# Shaping an antibody against the GGDEF domain of CC_0091

The surface this antibody Fv covers is mostly helical, mixing small nonpolar side chains with acidic and basic ones, and takes in a few strand and loop residues. It belongs to the GGDEF domain of CC_0091, an uncharacterized signaling protein from Caulobacter vibrioides. All structures and outcomes here are computed, and none has been tested experimentally.

Target sequence: ESLAVICIDLDHFKEANDQHGHLAGDALLVETARRLQSAVQAPSFAARLGGDEFIVVQIAGGDQPAVAAELAGRLIEMLAAPVPFDGQELAMGSSLGVSLYPDDGRTAEALMANADMALYRAKESGRGVYRFFKR

Starting binder: VH: QVQLVQSGAEVKKPGASVKVSCKASGYSRLRYYIHWVRQAPGQGLEWMGRIMPFNGETKYAPRLQDRVTMTRDTSTSTVYMELSSLRSEDTAVYYCARSKISSPHEIDVWGQGTTVTVSS VL: DVVMTQSPLSLPVTLGQPASISCKSSQSLLDNNGNNHLNWFQQRPGQSPRRLIYKASYRASGVPDRFSGSGSGTDFTLKISRVEAEDVGVYYCMQSLEFPWTFGQGTRLEIK

Predicted structure:
């Protein structure tokens, strides 16, 4: 059975904290968790690993990488919508790194590290996109 | 919370080698680069190199590449920096520090430092 | 190697007054996405360095808002709007665009 790990970075989290205070950053984190949970169903799941770090683990039978690309694209679109806070709308947006079991690693640690490398490449590409891990 | 805990102080003679350890704790301990930075007494900071613990890939400062070796033990979440052919000018506090793989340009946590003294 | 030059190297300041530290790089630290890979660290007496500013102007978590960073390309500034006793220490800039990463000489801030 195929599985994908998606590491997620919020494009505007620091700006929200700096411009609108810690409560605004908290609102972004809460809303991110809600949207991610709505995007997946068991056995797939979303998790917050601490701070502003989120992952999605997609467990699917089907054509990788196509199934992972479809989810990543949906997450990009869903997380692009602004977040309501105190009568205004906070900018959000996300960059995603994707790794695929088993081609990109056979352990949780390898998959997450490789998804992080892909996430870095997504951020280098101008943010708001996803990238698959490539050697 | 991630912490970097380093091994204790060392006293060495010129020509010897020293191996300093840096142990990472916390949930995502393999999602970081570990950097080594040293500071001679009363002096500034010098970046020595970095290692990616999950795969062992290294990048060394050219000035030190002939004498420095960085290794890791993933089972214990420990990184090692070994400096060979020690000279008195290698006397320094040696720090490990980390940056996230996803944001690699930014050191976010420093170890407590390990004093290495090289004297005859 | 990219050379990082700080000024002043010694900065005596009266409590409650502003302080400003300059850092200049021998080449641009600006990447293709408009990020400046210039970092500021504070090292209090007897302690490890701690992160103050990254990407030239972003304040790290837990850093008081009296600290601010500015600048782009080759010229960067760290400002402290009102110096407090706890700000005593040495301040380093570091470029992280090109290997080897390199630091400025440090600026020692003291209360006079």
């Amino acid at each position: 059975e195929s599985l994908a790990v998606i590491c997620i970075d919020l494009d505007h989290f620091k700006e929200a904290n700096d411009q609108h205070g810690h409560l605004a950053g908290d609102a972004l984190l809460v809303e991110t968790a809600r949207r991610l949970q709505s995007a997946v169903q068991a056995p797939s799941f979303a998790a917050r690993l601490g701070g502003d770090e989120f992952i999605v683990v997609q467990i699917a039978g089907g054509d990788q990488p196509a199934v992972a690309a479809e989810l990543a694209g949906r997450l990009i679109e869903m997380l692009a919508a602004p977040v309501p806070f105190d009568g205004q709308e906070l900018a959000m947006g996300s960059s995603l790194g994707v790794s695929l079991y088993p081609d990109d690693g056979r352990t949780a640690e390898a998959l997450m590290a490789n998804a992080d490398m892909a996430l870095y490449r997504a951020k280098e590409s101008g943010r708001g996109v996803y990238r698959f891990f490539k050697r | 919370q991630v912490q970097l805990v380093q091994s204790g102080a060392e006293v060495k003679k010129p020509g010897a080698s020293v191996k300093v350890s840096c142990k990472a704790s916390g949930y995502s301990r393999l999602r970081y680069y570990i950097h080594w930075v040293r500071q001679a007494p009363g002096q500034g900071l010098e970046w020595m190199g970095r290692i990616m613990p999950f795969n062992g890939e290294t990048k060394y400062a050219p000035r030190l590449q002939d004498r420095v070796t960085m290794t890791r033990d993933t089972s214990t979440s420990t990184v090692y920096m070994e400096l060979s052919s020690l000279r008195s000018e290698d006397t320094a506090v040696y720090y490990c520090a980390r940056s996230k793989i996803s944001s690699p340009h930014e050191i976010d946590v420093w170890g407590q430092g390990t004093t290495v003294t090289v004297s005859s | 190697d990219v050379v990082m030059t700080q000024s002043p190297l010694s900065l005596p300041v009266t409590l409650g007054q502003p302080a400003s530290i300059s850092c200049k790089s021998s080449q641009s630290l600006l990447d293709n996405n408009g990020n400046n890979h210039l970092n500021w660290f504070q090292q209090r007496p007897g302690q490890s360095p701690r992160r103050l500013i990254y990407k030239a102007s972003y304040r790290a978590s837990g850093v008081p808002d009296r600290f601010s960073g500015s600048g782009s390309g080759t010229d960067f500034t760290l400002k402290i709007s009102r110096v407090e006793a706890e700000d005593v220490g040495v301040y380093y800039c570091m470029q992280s665009l090109e290997f080897p990463w390199t630091f400025g000489q440090g600026t020692r801030l003291e209360i006079k």

Numbering runs sequentially along each chain, following no antibody scheme. Binder residues are marked VH or VL, and unmarked residues are the target's. Each variant is built from and compared with the current lead, initially the starting binder.

## The helix face and its end

Problem: What is the binding consequence of F to M at VH position 54, I to K at VH position 101 and A to D at VL position 60?

Solution: Greatly reduced predicted binding. Originally, VH F54 and VH I101 both cover A113 and M117, while VL A60 grazes K14. The variant has no reliable pose. Charge on that nonpolar patch may be responsible, but the swaps cannot be separated.

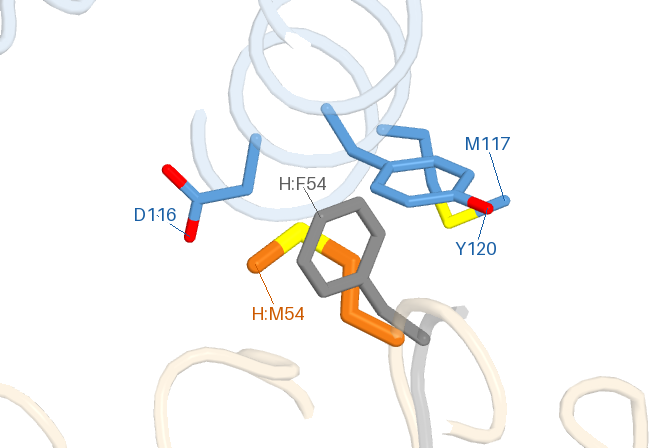
F to M at VH position 54, with the old binder laid onto the new pose, the old side chain gray, the new one orange, and target D116, M117 and Y120 blue. Each close-up shows one of several predicted models, with close polar atoms joined by dashes; only those that persist from model to model count as bonds in the text.

Problem: Up, down or flat: binding after N to K at VL position 33?

Solution: Sharply down, as modelled. VL N33 hydrogen-bonds to the backbones of K123 and E124. Lysine keeps only the E124 bond and leans on S125. Meanwhile, VL D31 nears the like-charged E124, and VH R31 loses its salt bridge to E53. Positive charge may be unwelcome so near K123.

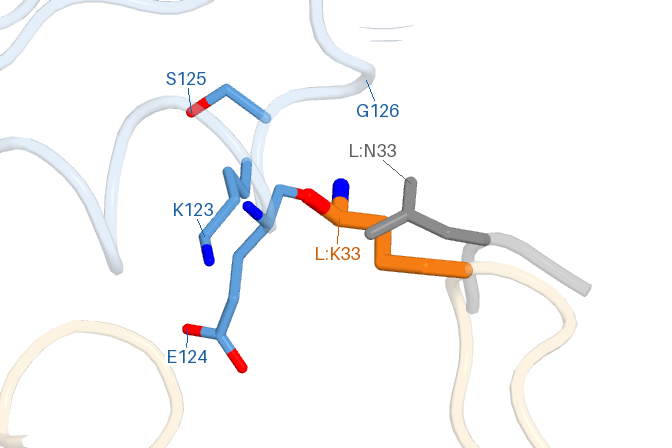
N to K at VL position 33, with target K123 through G126.

Problem: With N to Y at VL position 33, does the binder become less sticky?

Solution: No, it is predicted to be about equally sticky. Tyrosine gives up both backbone hydrogen bonds and rests against E124 and S125, suggesting those bonds are replaceable. VL D31 again nears E124, so that approach alone seems not to explain lysine's penalty.

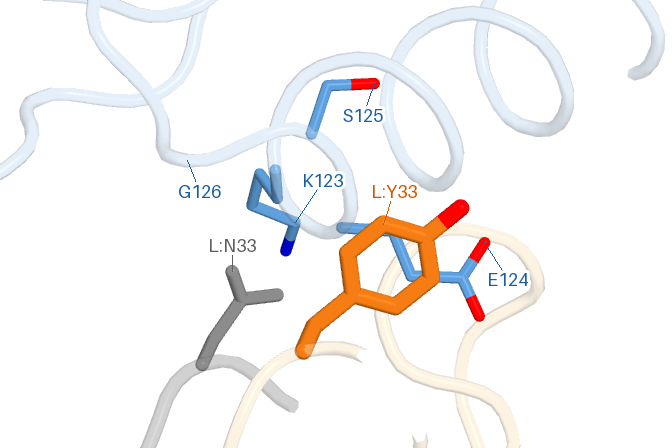
N to Y at VL position 33, with target K123 through G126.

## The helix beneath the VH loops

Problem: If I introduce R to F at VH position 29, F to T at VH position 54 and N to K at VL position 32, does binding go down?

Solution: No, predicted binding goes up, and all three swaps enter the current lead. VH R29 has no stable contact, whereas VH F29 and neighbouring VH L30 both form backbone hydrogen bonds to E109. VH T54 only brushes A113 and N114, giving up phenylalanine's broader packing, and VL K32 skims E124. Anchoring at E109 may outweigh the lost packing, though no single swap can take credit.

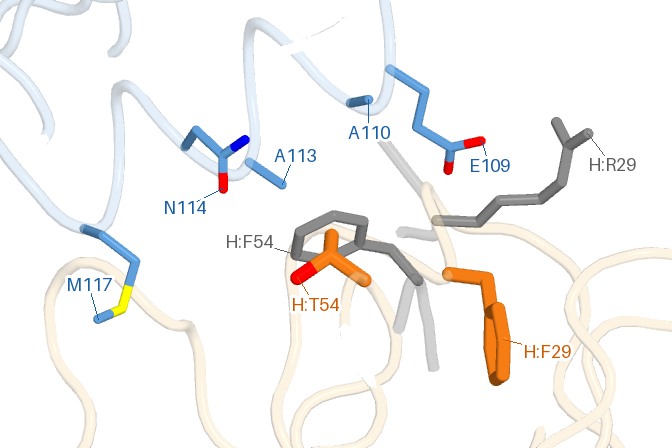
F to T at VH position 54 and R to F at VH position 29, with target E109, A110, A113, N114 and M117.

Problem: How is binding affected by S to H at VH position 102, P to M at VH position 104 and Y to L at VL position 58?

Solution: Computed binding is greatly reduced. Each position keeps its partners, and VH H102 even adds a hydrogen bond to K123. However, VH S103 loses its bond to K123, and VH L30 its bond to E109. The swaps together may disturb how the loops sit.

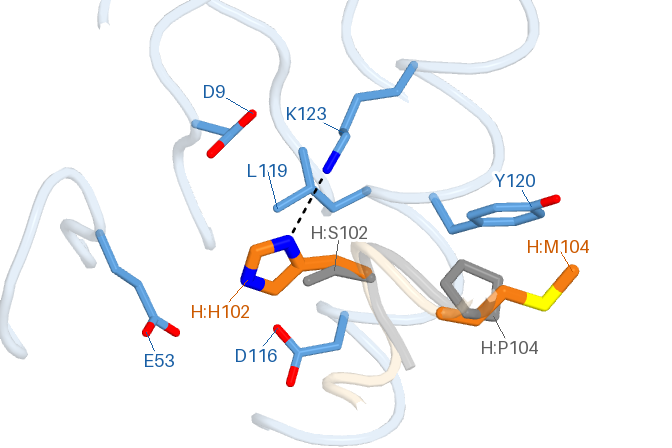
S to H at VH position 102 and P to M at VH position 104, with target D116, L119, Y120 and K123.

Problem: Does binding go up, go down or stay flat after P to E at VH position 104?

Solution: Far down, in the prediction. Glutamate lies against Y120 as proline does, yet VH F29 and VH L30 lose their bonds to E109, and VH R31 leaves M112. Proline's ring restricts the backbone, so it may hold CDR-H3 in a shape that seats the other loops.

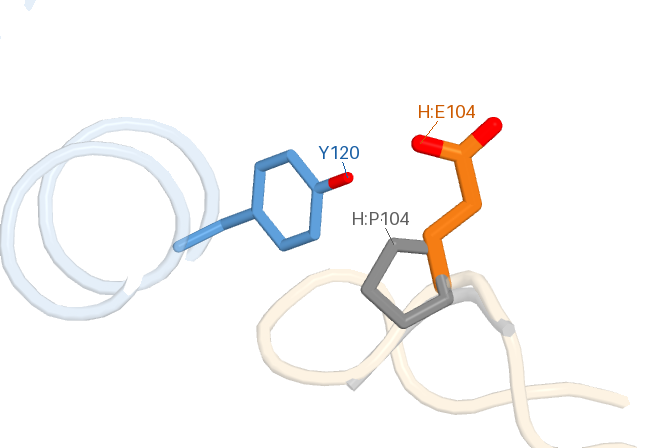
P to E at VH position 104, with target Y120.

## The charged sites

Problem: Does R to D at VH position 31 make the binder less sticky?

Solution: Yes, it is predicted to be far less sticky. VH R31 forms salt bridges with E53 and D116 while lying against M112 and A113. With aspartate, no trustworthy pose emerges, plausibly because an acid now faces acidic partners.

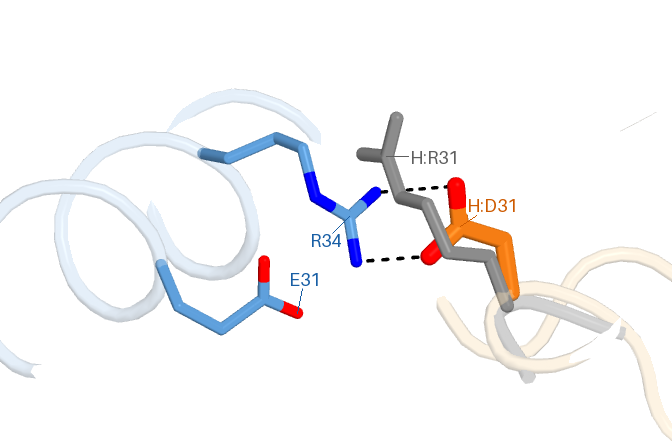
R to D at VH position 31, with the old binder laid onto the new pose and target E31 and R34 drawn.

Problem: If I introduce N to D at VL position 35, does binding drop?

Solution: No, modelled binding rises slightly, and the swap joins the current lead. Asparagine has no steady partner here. Aspartate, similar in size, forms a salt bridge with R127, which probably accounts for the small gain.

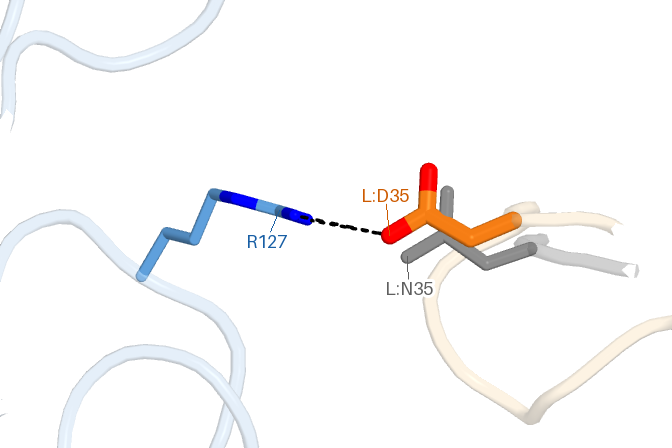
N to D at VL position 35, with target R127.

Problem: What does R to N at VH position 31 mean for binding?

Solution: Greatly reduced predicted binding. Asparagine hydrogen-bonds to D116 but replaces neither arginine's salt bridges nor its packing, and the nearby backbone bonds to E109 disappear. Since a neutral residue also fares poorly, this site seems to need positive charge and reach.

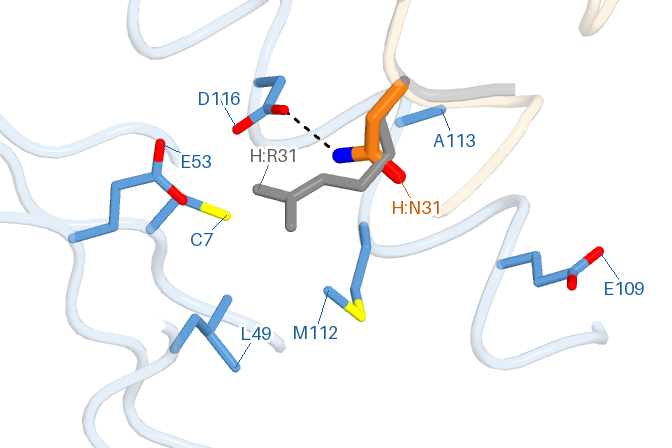
R to N at VH position 31, with target E53, E109, M112, A113 and D116.

## The two ends of the helix

Problem: Up, down or flat: binding after S to G at VH position 28?

Solution: Essentially flat, as computed, so the current lead stands. Serine rests against E109, which glycine hardly reaches, while VL K32 gains a bond to the E124 backbone. The serine contact appears to contribute little.

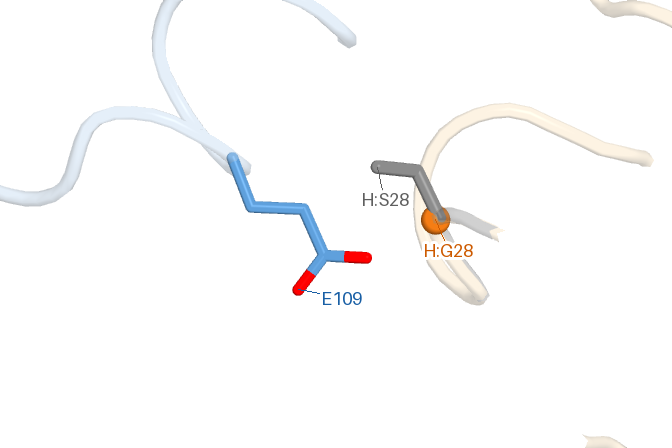
S to G at VH position 28, with target E109.

Problem: Is the binder less sticky with N to Q at VL position 33?

Solution: No, its expected stickiness is about the same, and the swap is not kept. Glutamine loses the K123 backbone bond but keeps the one to E124 and nestles against that residue. With tyrosine also tolerated, charge is the likelier cause of lysine's penalty.

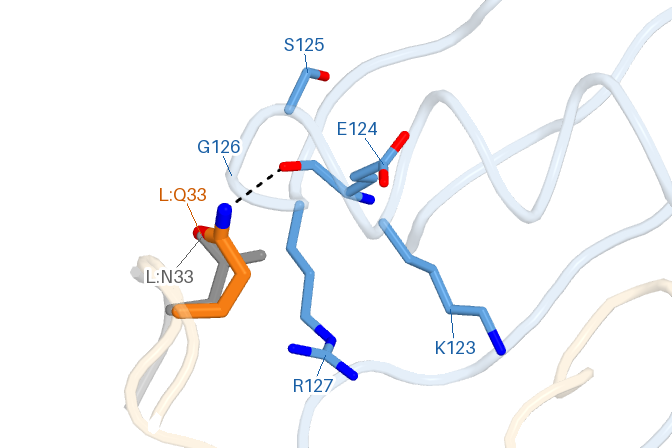
N to Q at VL position 33, with target K123 through R127.

Problem: So if I introduce S to T at VH position 28, does binding go down?

Solution: No, predicted binding holds roughly steady, and serine stays. Threonine likewise touches E109. VH F29 and VH L30 lose their backbone bonds to E109 at no evident cost, so losing those bonds is unlikely to explain the earlier large drops by itself.

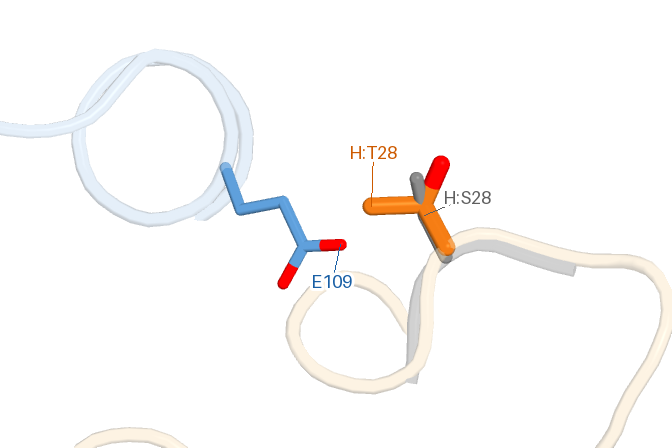
S to T at VH position 28, with target E109.

## The acidic pair and neighbouring alanines

Problem: What is the binding consequence of S to K at position 28, R to V at position 31 and H to S at position 105, all in VH?

Solution: Much weaker predicted binding, with no dependable pose. The replaced side chains engage E109, the acidic pair E53 and D116, and Y120, respectively. Losing VH R31 could suffice, judging by its single swaps, but the other changes may contribute.

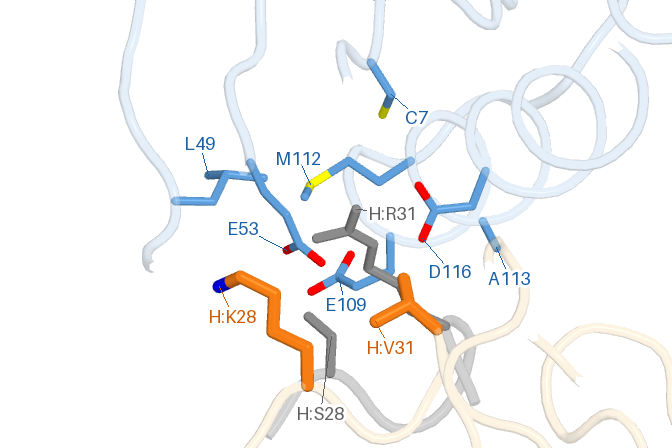
R to V at VH position 31 and S to K at VH position 28, with target E53, E109, M112 and D116.

Problem: Is binding up, down or flat after K to N at VH position 100?

Solution: Down, as modelled. VH K100 forms a salt bridge with E53, whereas the shorter, neutral asparagine merely brushes D116. That charge pair seems useful, though less critical than the contacts of VH R31.

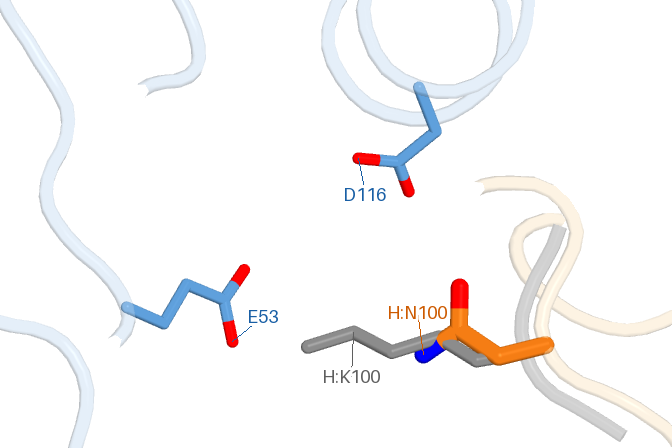
K to N at VH position 100, with target E53 and D116.

Problem: With T to V at VH position 54, does the binder become less sticky?

Solution: No, it is predicted to be stickier, and the swap is kept. In the current lead, threonine sits against A113, while valine contacts both A110 and A113. Trading a hydroxyl for a methyl group probably suits these nonpolar alanines.

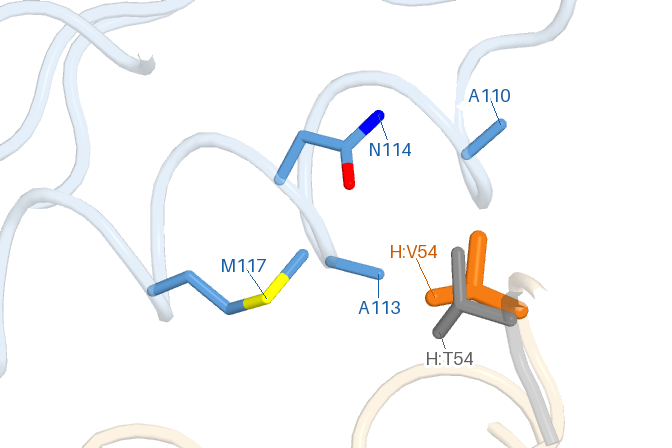
T to V at VH position 54, with target A110, A113, N114 and M117.

## The whole interface

That last variant is the best overall, with a confidently modelled interface and far better predicted binding than the start. It carries R to F at VH position 29, F to V at VH position 54, N to K at VL position 32 and N to D at VL position 35.

Final binder: VH: QVQLVQSGAEVKKPGASVKVSCKASGYSFLRYYIHWVRQAPGQGLEWMGRIMPVNGETKYAPRLQDRVTMTRDTSTSTVYMELSSLRSEDTAVYYCARSKISSPHEIDVWGQGTTVTVSS VL: DVVMTQSPLSLPVTLGQPASISCKSSQSLLDKNGDNHLNWFQQRPGQSPRRLIYKASYRASGVPDRFSGSGSGTDFTLKISRVEAEDVGVYYCMQSLEFPWTFGQGTRLEIK

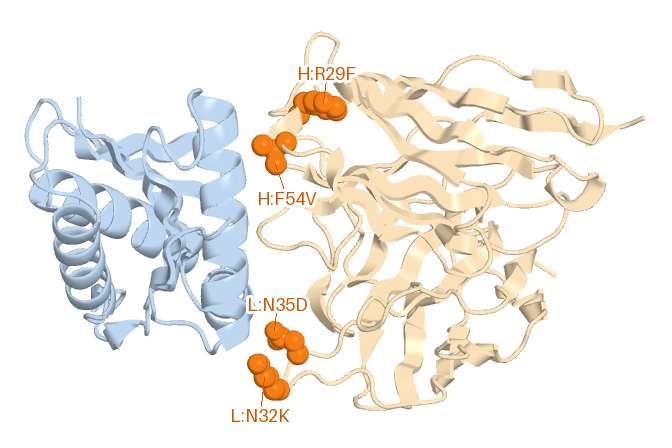
The final complex, with the target pale blue, the binder pale orange and side chains that differ from the start as orange spheres.

The predictions favor long, positive side chains at the acidic pair: above all VH R31, bridging E53 and D116, supported by VH K100. Along the helix they favor valine over threonine at VH position 54, and proline at VH position 104 against Y120. Nonpolar VH M52 and VH I101 cover M117, though neither is tested alone. At the rim, VL D35 adds a little by pairing with R127.

VH position 28 tolerates the small residues tried, and VL position 33 the neutral ones. The predictions argue against removing the positive charges facing E53, replacing the CDR-H3 proline, or placing lysine at VL position 33.